Side-chain changes in a minibinder against a bacterial AAA ATPase

The target was a bacterial AAA ATPase, or possibly one domain of it: MTEEEIEVKKQAEKFARDNKKNIAKELTDQKIFPPDEFPVSVFMAGSPGAGKTESSKNLIEKLTKDKHCVLRIDPDELRPKFKEYNGTNSDLFIGAASIVVEKIQDLALKNKQSFIFDGTLSKLDISRNNIIRSLDKKRFVQIVYVYQSPLQAWNFVKAREIKDGRKVPKDAFIEEYFLARENVNKLKKEFDNSIKVDLVVKNIDGTDFSYRENVDIIDNYIMEKYTKDVLKTLIV

The starting minibinder had this sequence: MSRADRFYFTADLDGANLEFEMTYEEFLEFLGLDEDEMSEEEEEEVYEEYEEFFLDLMIAALAHVFRKGLRGRR

Predicted structure:
Amino acid sequence: MTEEEIEVKKQAEKFARDNKKNIAKELTDQKIFPPDEFPVSVFMAGSPGAGKTESSKNLIEKLTKDKHCVLRIDPDELRPKFKEYNGTNSDLFIGAASIVVEKIQDLALKNKQSFIFDGTLSKLDISRNNIIRSLDKKRFVQIVYVYQSPLQAWNFVKAREIKDGRKVPKDAFIEEYFLARENVNKLKKEFDNSIKVDLVVKNIDGTDFSYRENVDIIDNYIMEKYTKDVLKTLIV
Amino acid sequence: MSRADRFYFTADLDGANLEFEMTYEEFLEFLGLDEDEMSEEEEEEVYEEYEEFFLDLMIAALAHVFRKGLRGRR
Repeated sequence: MTEEEIEVKKQAEKFARDNKKNIAKELTDQKIFPPDEFPVSVFMAGSPGAGKTESSKNLIEKLTKDKHCVLRIDPDELRPKFKEYNGTNSDLFIGAASIVVEKIQDLALKNKQSFIFDGTLSKLDISRNNIIRSLDKKRFVQIVYVYQSPLQAWNFVKAREIKDGRKVPKDAFIEEYFLARENVNKLKKEFDNSIKVDLVVKNIDGTDFSYRENVDIIDNYIMEKYTKDVLKTLIV
Repeated sequence: MSRADRFYFTADLDGANLEFEMTYEEFLEFLGLDEDEMSEEEEEEVYEEYEEFFLDLMIAALAHVFRKGLRGRR
């Protein structure tokens, strides 16, 4: 990382710290997202390009048709709020986006607002803490793991880069693919019946679609065909 | 080139395990369609309907679980 890139990262994080309260208040407006008596926390999980955002937006659309407006928290949608963001430098804003996302969750929890968090679940300690915070508020906690074959998911990542300019580095994609899968199983084992893990399989190398409500171990339904080294050679 | 030709669906409805599966061939039969009488373009369109049917079912199931949470149910 160049000195210029380090400075961009530092300034973005400073902007996030200075503005997180105002940004989070705007995004958690209770007139738009009313409190719930029994709020629900949904955490999306899965590799980049697996279809998590499509699934979360479709779920919100379905709930909205039933007159229930639910907050969607998407760190990737926060990045354009930073002055020097241009899409290809997306990695420089991960820290800044995290600061704002944490504040959005703070307010949603305080306001008793249900939410869908559109992340990957690839950071175990952060993900565990987010689940604990929701469980401490007696919220219903659901993880929705969306699986796509990593070859196909990478194709969707590359297609999005061409269309939108947002880059996902190959090594980050591979790491997030394996960590999201590993982490969901660890978290389900840790929290057991206190959380639900739904599995959505969209395409496994030309095999079947599936939806399975509340699984214990996603590996029972998804055969891992790749190592990191093999996957690194298969995607370009 | 590979595309799914079967979907599986499992859910817990108030303690009862519901299992459901449907092949693409079964979907065609449900619609009263014969693959041998379809053009390549028609097959693509009907296959997209099959995918959409599964996605709609999956979203409905996710919404159902969400709504159980909103009512204070586990």

Every statement about binding here rests on computed structures and outcomes, with no experimental measurement behind it.

Step 1. R6K+T10W+A63D+V65L was predicted to bind more weakly than the starting design, which remained the incumbent. In the binder's second helix, V65 had rested against target F140, Q142 and E213, whereas leucine kept only E213. Binder D63 reached target K62 but lay near the like charge of target D66. These costs may have outweighed a new salt bridge from binder K6 to target D208.

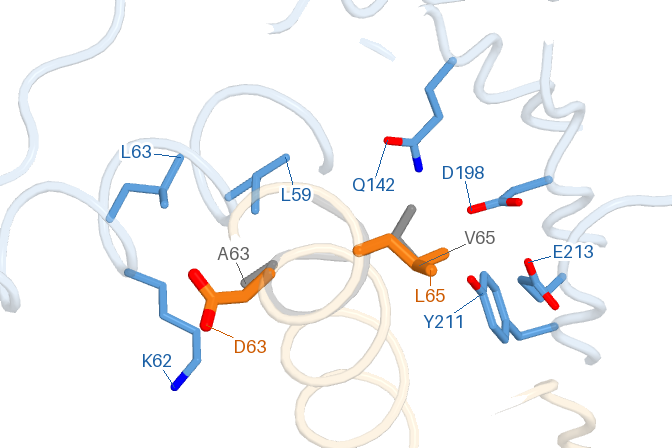
V65L and A63D near target K62, Q142 and E213, with old side chains in gray, new ones in orange and target residues in blue. These views use one predicted model apiece and draw its polar contacts as dashes; the text counts only contacts that most of the models share.

Step 2. D12E+L55Y+L62A was computed to be favorable and became the incumbent. Binder E12 formed a salt bridge with target R212 and backbone hydrogen bonds with target Y211 and E213, as the binder's first strand slid two residues along its partner. Binder Y55 hydrogen-bonded to target S55 and met N58 and K202, where leucine had made little contact. The smaller A62 kept target L59 and Y211 but gave up V144 and D198. The new polar bonds and strand pairing plausibly helped, although no change was tested alone.

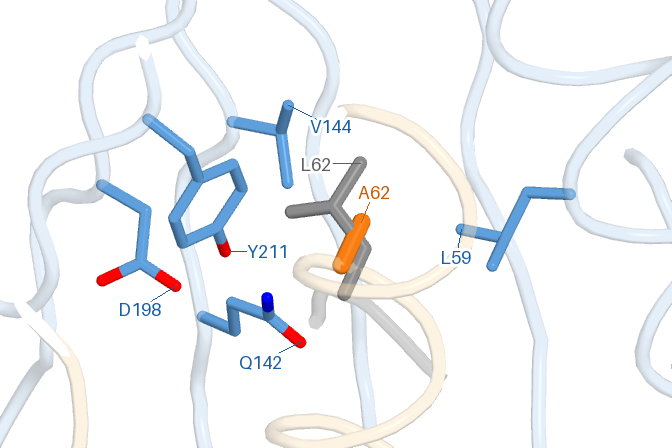
L62A beside target L59, V144, D198 and Y211.

Step 3. The calculation disfavored M58F+L70M+R73K relative to the incumbent. Binder M58 had lain against target V200, K202, F209 and S210; phenylalanine gained Y211 but lost K202 and S210, and binder Y55 also parted from K202. Contacts at binder positions 70 and 73 were unchanged, suggesting that a rigid ring fitted position 58 less well than an aliphatic chain.

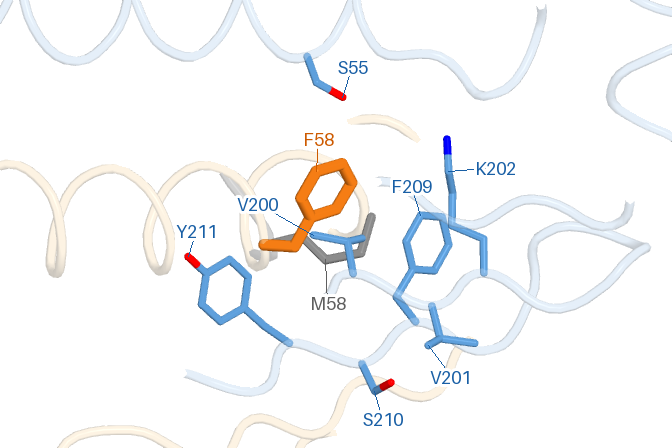
M58F among target V200, K202, F209, S210 and Y211.

Step 4. D56Y+G69S+L70M was predicted to destabilize the complex greatly. Binder D56 had formed a salt bridge with target K62, which tyrosine exchanged for contact with target N58. Binder S69 reached target V40 and F140, while M70 lost the leucine's contact with V40. Binder R67 also came close to target K62, so that lysine probably suffered both the loss of an acidic partner and a new repulsion.

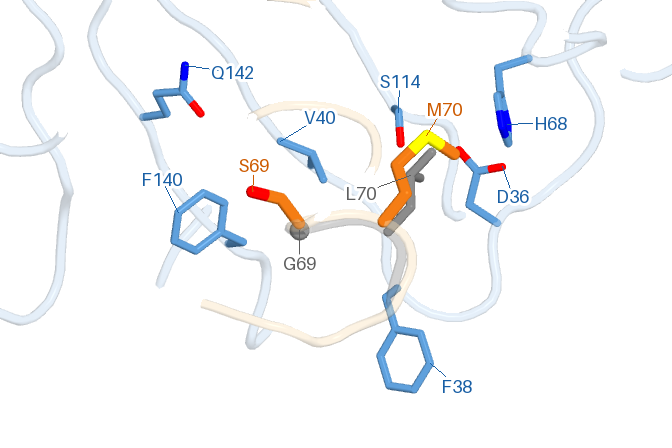
L70M and G69S near target D36, V40, H68 and F140.

Step 5. S2N+M58L+A60D+L70R was predicted to bind more tightly, and all four changes were carried forward. Binder L58 retained the methionine's contacts and added target Y211. Binder D60 joined D56 in pairing with target K62, which alanine had merely touched. Binder R70 kept target D36 but lost V40 and H68, and position 2 stayed out of contact. Fuller hydrophobic packing and the added salt bridge seemed the likeliest sources of the gain.

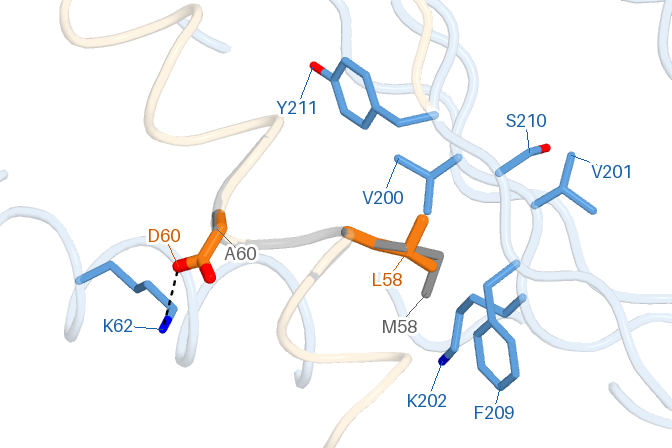
M58L and A60D with target K62, V200, F209 and Y211.

Step 6. Against the new incumbent, L58F+A61N+G69F was computed to be unfavorable. Binder F58 left target K202, F209 and S210 for S55 and V144. Binder N61 added hydrogen bonds to target Y211 and E213, and F69 reached target F140. However, the binder shifted, and its F7 and Y8 came away from target T207. Extra bulk along the helix may have displaced the strand.

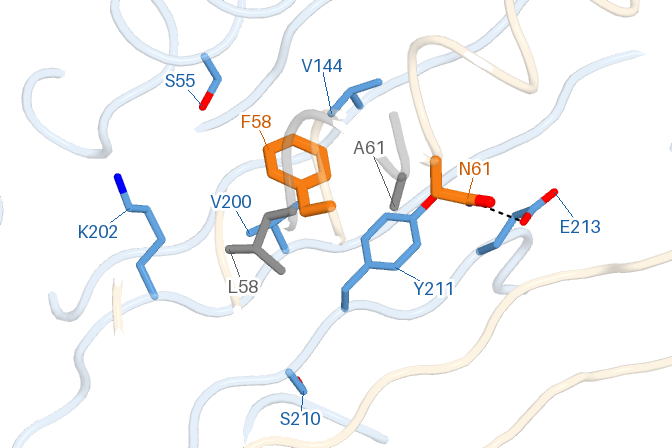
L58F and A61N near target V144, V200, Y211 and E213.

Step 7. T10S+D56Y+G69Y was predicted to bind worse. Binder S10 preserved the threonine's backbone pairing. Where glycine had scarcely reached the target, Y69 met target F140, Q142 and K196 and hydrogen-bonded to E213. Binder Y56 again sacrificed the salt bridge to target K62, a loss that the added contacts apparently could not repay.

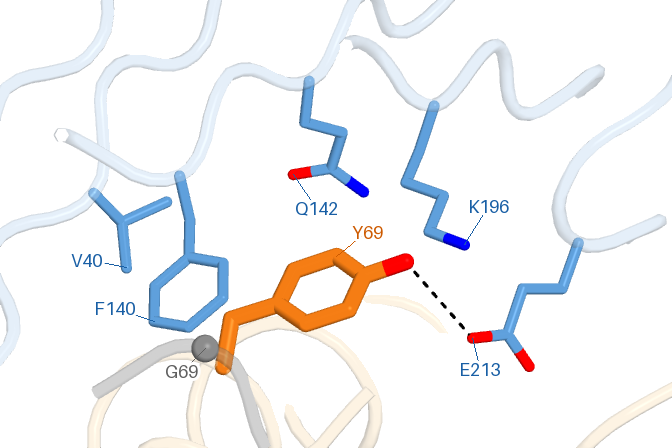
G69Y beside target F140, Q142, K196 and E213.

Step 8. V46A+Y55F+R70K left predicted binding essentially unchanged, and the incumbent was retained. Without its hydroxyl, the binder's ring at 55 lost the hydrogen bonds to target S55 but lay against E54, S55, N58 and K202. Binder K70 gained a salt bridge with target D36 and contact with V40, while position 46 remained outside the interface. Either the hydroxyl mattered little or the gains offset its loss.

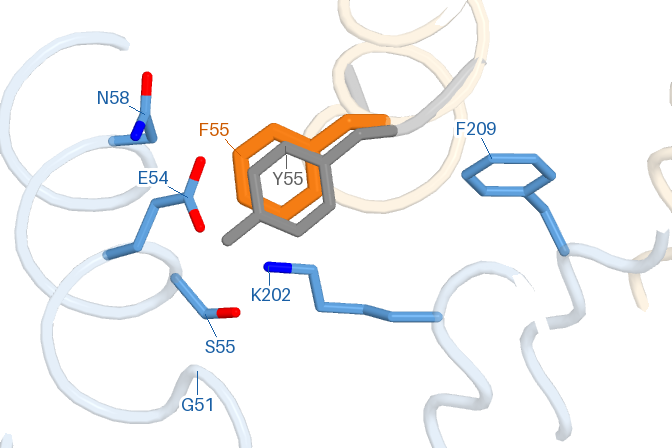
Y55F among target E54, S55, N58 and K202.

Step 9. F7Q+L13F+K68R was disfavored by the calculation. Binder F7 had covered target T207 and F209, but glutamine kept only F209. Binder F13 still touched target Y211, and R68, like the lysine, paired with target E213 while lying near the positive K196. Reduced hydrophobic cover of the target strand was a possible cause.

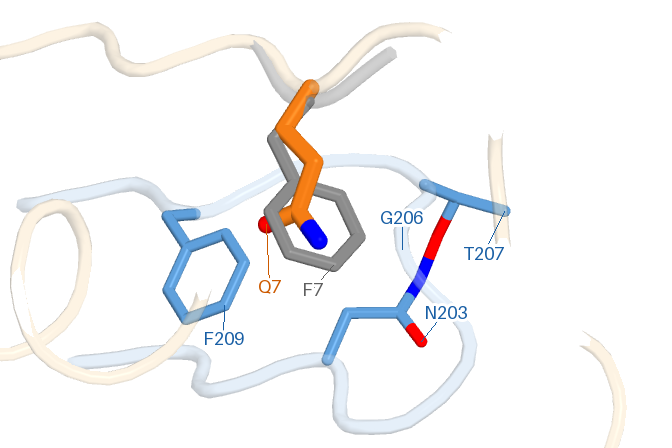
F7Q next to target T207 and F209.

Step 10. F7M+F9W+Y55N+R70M was computed to be roughly neutral and was not adopted. Binder M7 and W9 kept the contacts of the phenylalanines they replaced, suggesting that other hydrophobic residues could serve there. Binder N55 exchanged target S55 and K202 for F209, while M70 added target V40 and H68 to the arginine's contact with D36, perhaps in compensation.

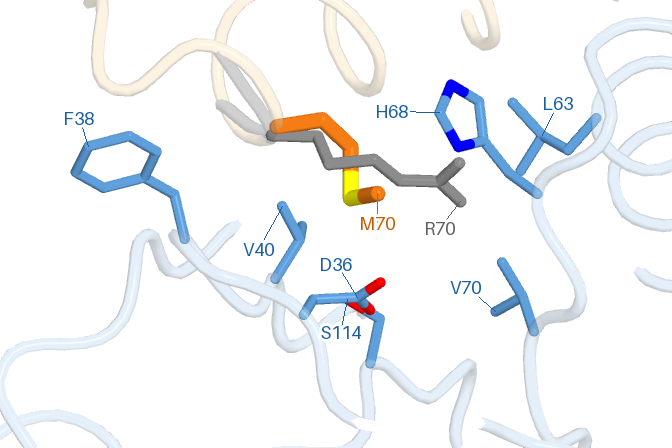
R70M near target D36, V40 and H68.

Step 11. I59V+A63K+R71Y was predicted to bind far more weakly. No reliable arrangement of the complex emerged, so only the old contacts offered clues. Binder I59 had nestled among target S55, N58, L59 and K62, and valine would fill less of that space. A lysine at binder position 63 would bring bulk and positive charge near target K62. Binder R71 had only grazed target F38.

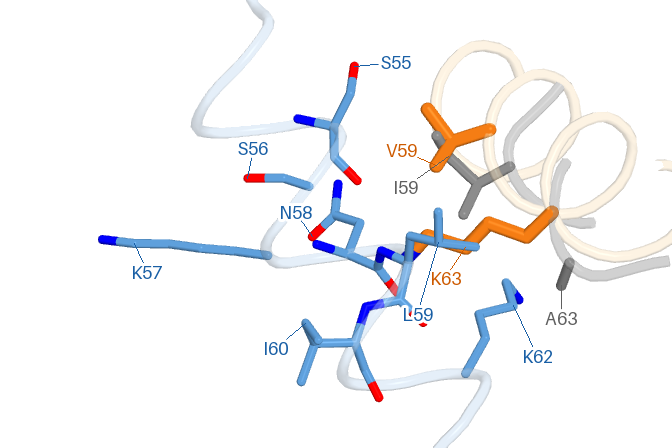
I59V and A63K superimposed on the incumbent's pose, near target S55, N58, L59 and K62.

Step 12. The calculation strongly disfavored F9W+D56Q+D60E+F66N, and the binder could not be placed with confidence. Its F66 had occupied a largely hydrophobic site formed by target V40, V42, L63, V70 and S114, for which a small polar asparagine seemed ill suited. Both acidic partners of target K62 were also altered, one losing its charge, so the penalty could not be assigned to F66N alone.

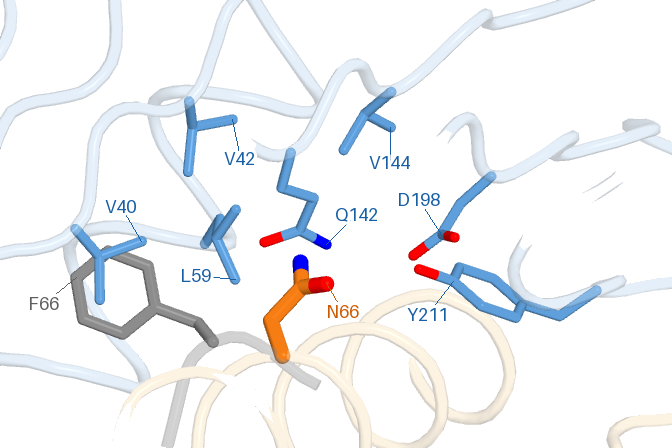
F66N superimposed on the incumbent's pose, near target V40, V42 and L59.

Step 13. F7L+E12L+F30E+Y55F was predicted to bind much worse. Binder positions 7 and 12 lost steady contact, including the salt bridge to target R212, and binder Y8 lost its backbone bonds to target T207 and F209. Binder L18 paired with target E213 instead. Since F55 made the same contacts as in the neutral step 8, the disrupted strand was the likelier cause. Position 30, in the binder's first helix, had no lasting target contact before or after.

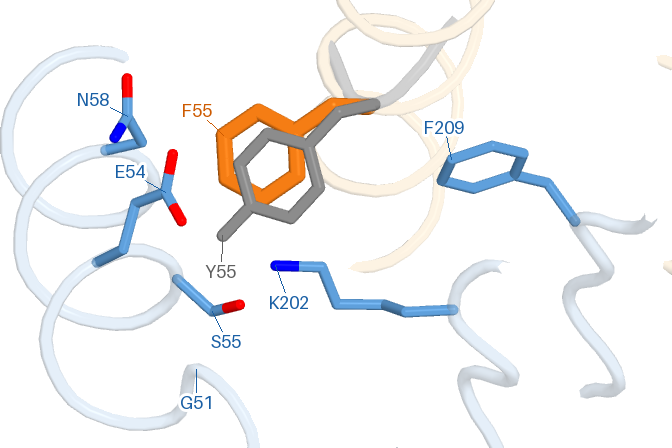
Y55F beside target E54, S55, N58 and K202.

Step 14. I59V+D60P+A61V+G72A was computed to be highly unfavorable and yielded no dependable pose. Proline removed the binder carboxylate at 60 that had paired with target K62 and, lacking an amide hydrogen, probably distorted the helix. The flanking valines may also have disturbed packing against target L59 and Y211. Binder G72 had hardly contacted the target.

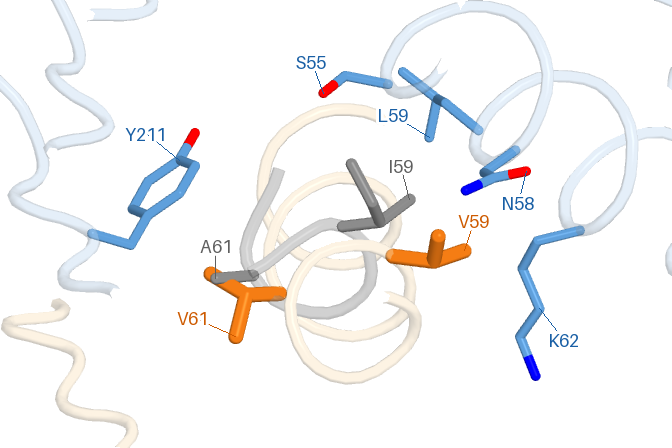
I59V and A61V superimposed on the incumbent's pose, with target N58, L59, K62 and Y211.

Step 15. F7L+E12L+Y55F+R73E was predicted to destabilize the complex. Binder positions 7 and 12 again disengaged, and Y8 lost its backbone pairing. Binder F55 touched only target E54 and N58, while position 73 remained marginal. The recurrence implicated the two leucine substitutions without separating them. The penalty was smaller than in step 13, perhaps because F30E had also harmed the binder's own fold, but the contacts did not settle this.

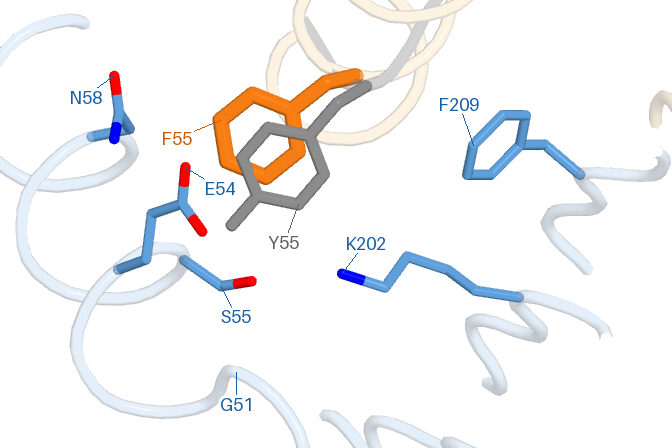
Y55F with target E54, S55, N58 and K202.

Step 16. Weaker binding was predicted for Y55A+L58F+D60F+R70H. Binder A55 lost the tyrosine's contacts with target S55 and K202, and binder F58 lost target S210. Binder F60 still touched target K62 but could not pair with its charge. A new hydrogen bond from binder H70 to target D36 appeared insufficient to offset these losses.

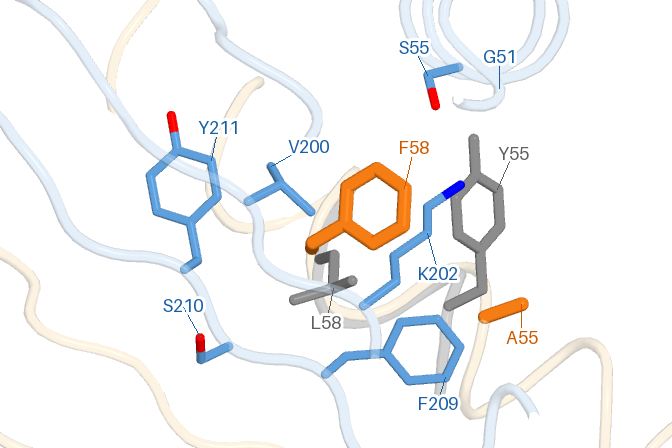
L58F and Y55A among target S55, V200, K202 and F209.

Step 17. Y8F+L13K+V65T+R74E was computed to be unfavorable. Binder F8 kept its backbone bonds but no longer rested against target T207, and binder position 74 lost its hydrogen bond to target K196. Binder K13 gained a salt bridge with target E213. Binder T65 traded the valine's packing against target Y211 and E213 for hydrogen bonds to D198 and Y211, while binder A62 left target L59 and Y211. The new polar bonds may not have repaid the lost packing and the cost of shedding water.

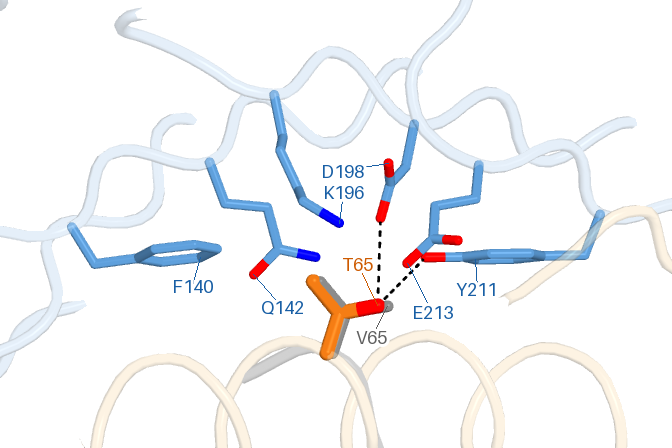
V65T near target F140, Q142, D198 and Y211.

The best design overall came from step 5, carried S2N+D12E+L55Y+M58L+A60D+L62A+L70R, and was predicted to bind better than the start: MNRADRFYFTAELDGANLEFEMTYEEFLEFLGLDEDEMSEEEEEEVYEEYEEFFYDLLIDAAAHVFRKGRRGRR

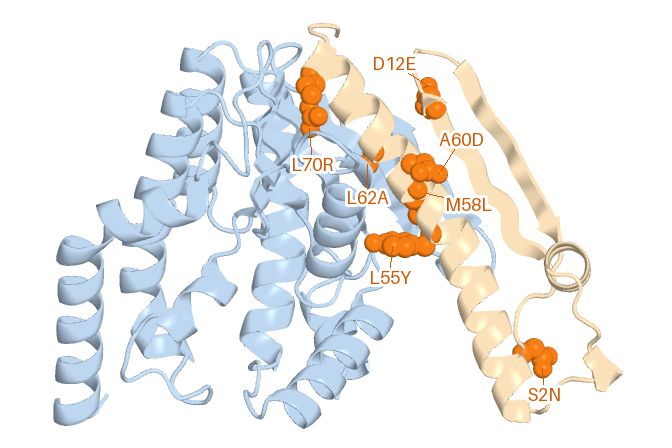
The whole final complex, with the target in pale blue, the binder in pale orange and side chains that differ from the start as orange spheres.

The predictions favored a binder that paired one strand with target T207 to E213 and laid a helix across the neighboring surface, although grouped changes left each residue's role an inference. On the binder strand, Y8, T10 and E12 supplied the backbone bonds, with glutamate at 12 also engaging target R212 and phenylalanine or methionine at 7 covering target T207 and F209. On the binder helix, the favored pattern was leucine at 58, isoleucine at 59, alanines at 61 to 63, valine at 65 and phenylalanine at 66 for the largely hydrophobic surface, with aspartates at 56 and 60 for target K62. Binder positions 55 and 70 appeared more tolerant, accepting phenylalanine or asparagine and lysine or methionine, respectively, in the combinations tried.

The predictions argued against variants that removed either binder acid near target K62, placed leucines at both 7 and 12, or introduced a ring at 58, valine at 59, proline at 60, a charge at 63 or a polar residue at 65 or 66. Every variant that replaced binder G69 added contacts there, yet each was predicted to bind worse.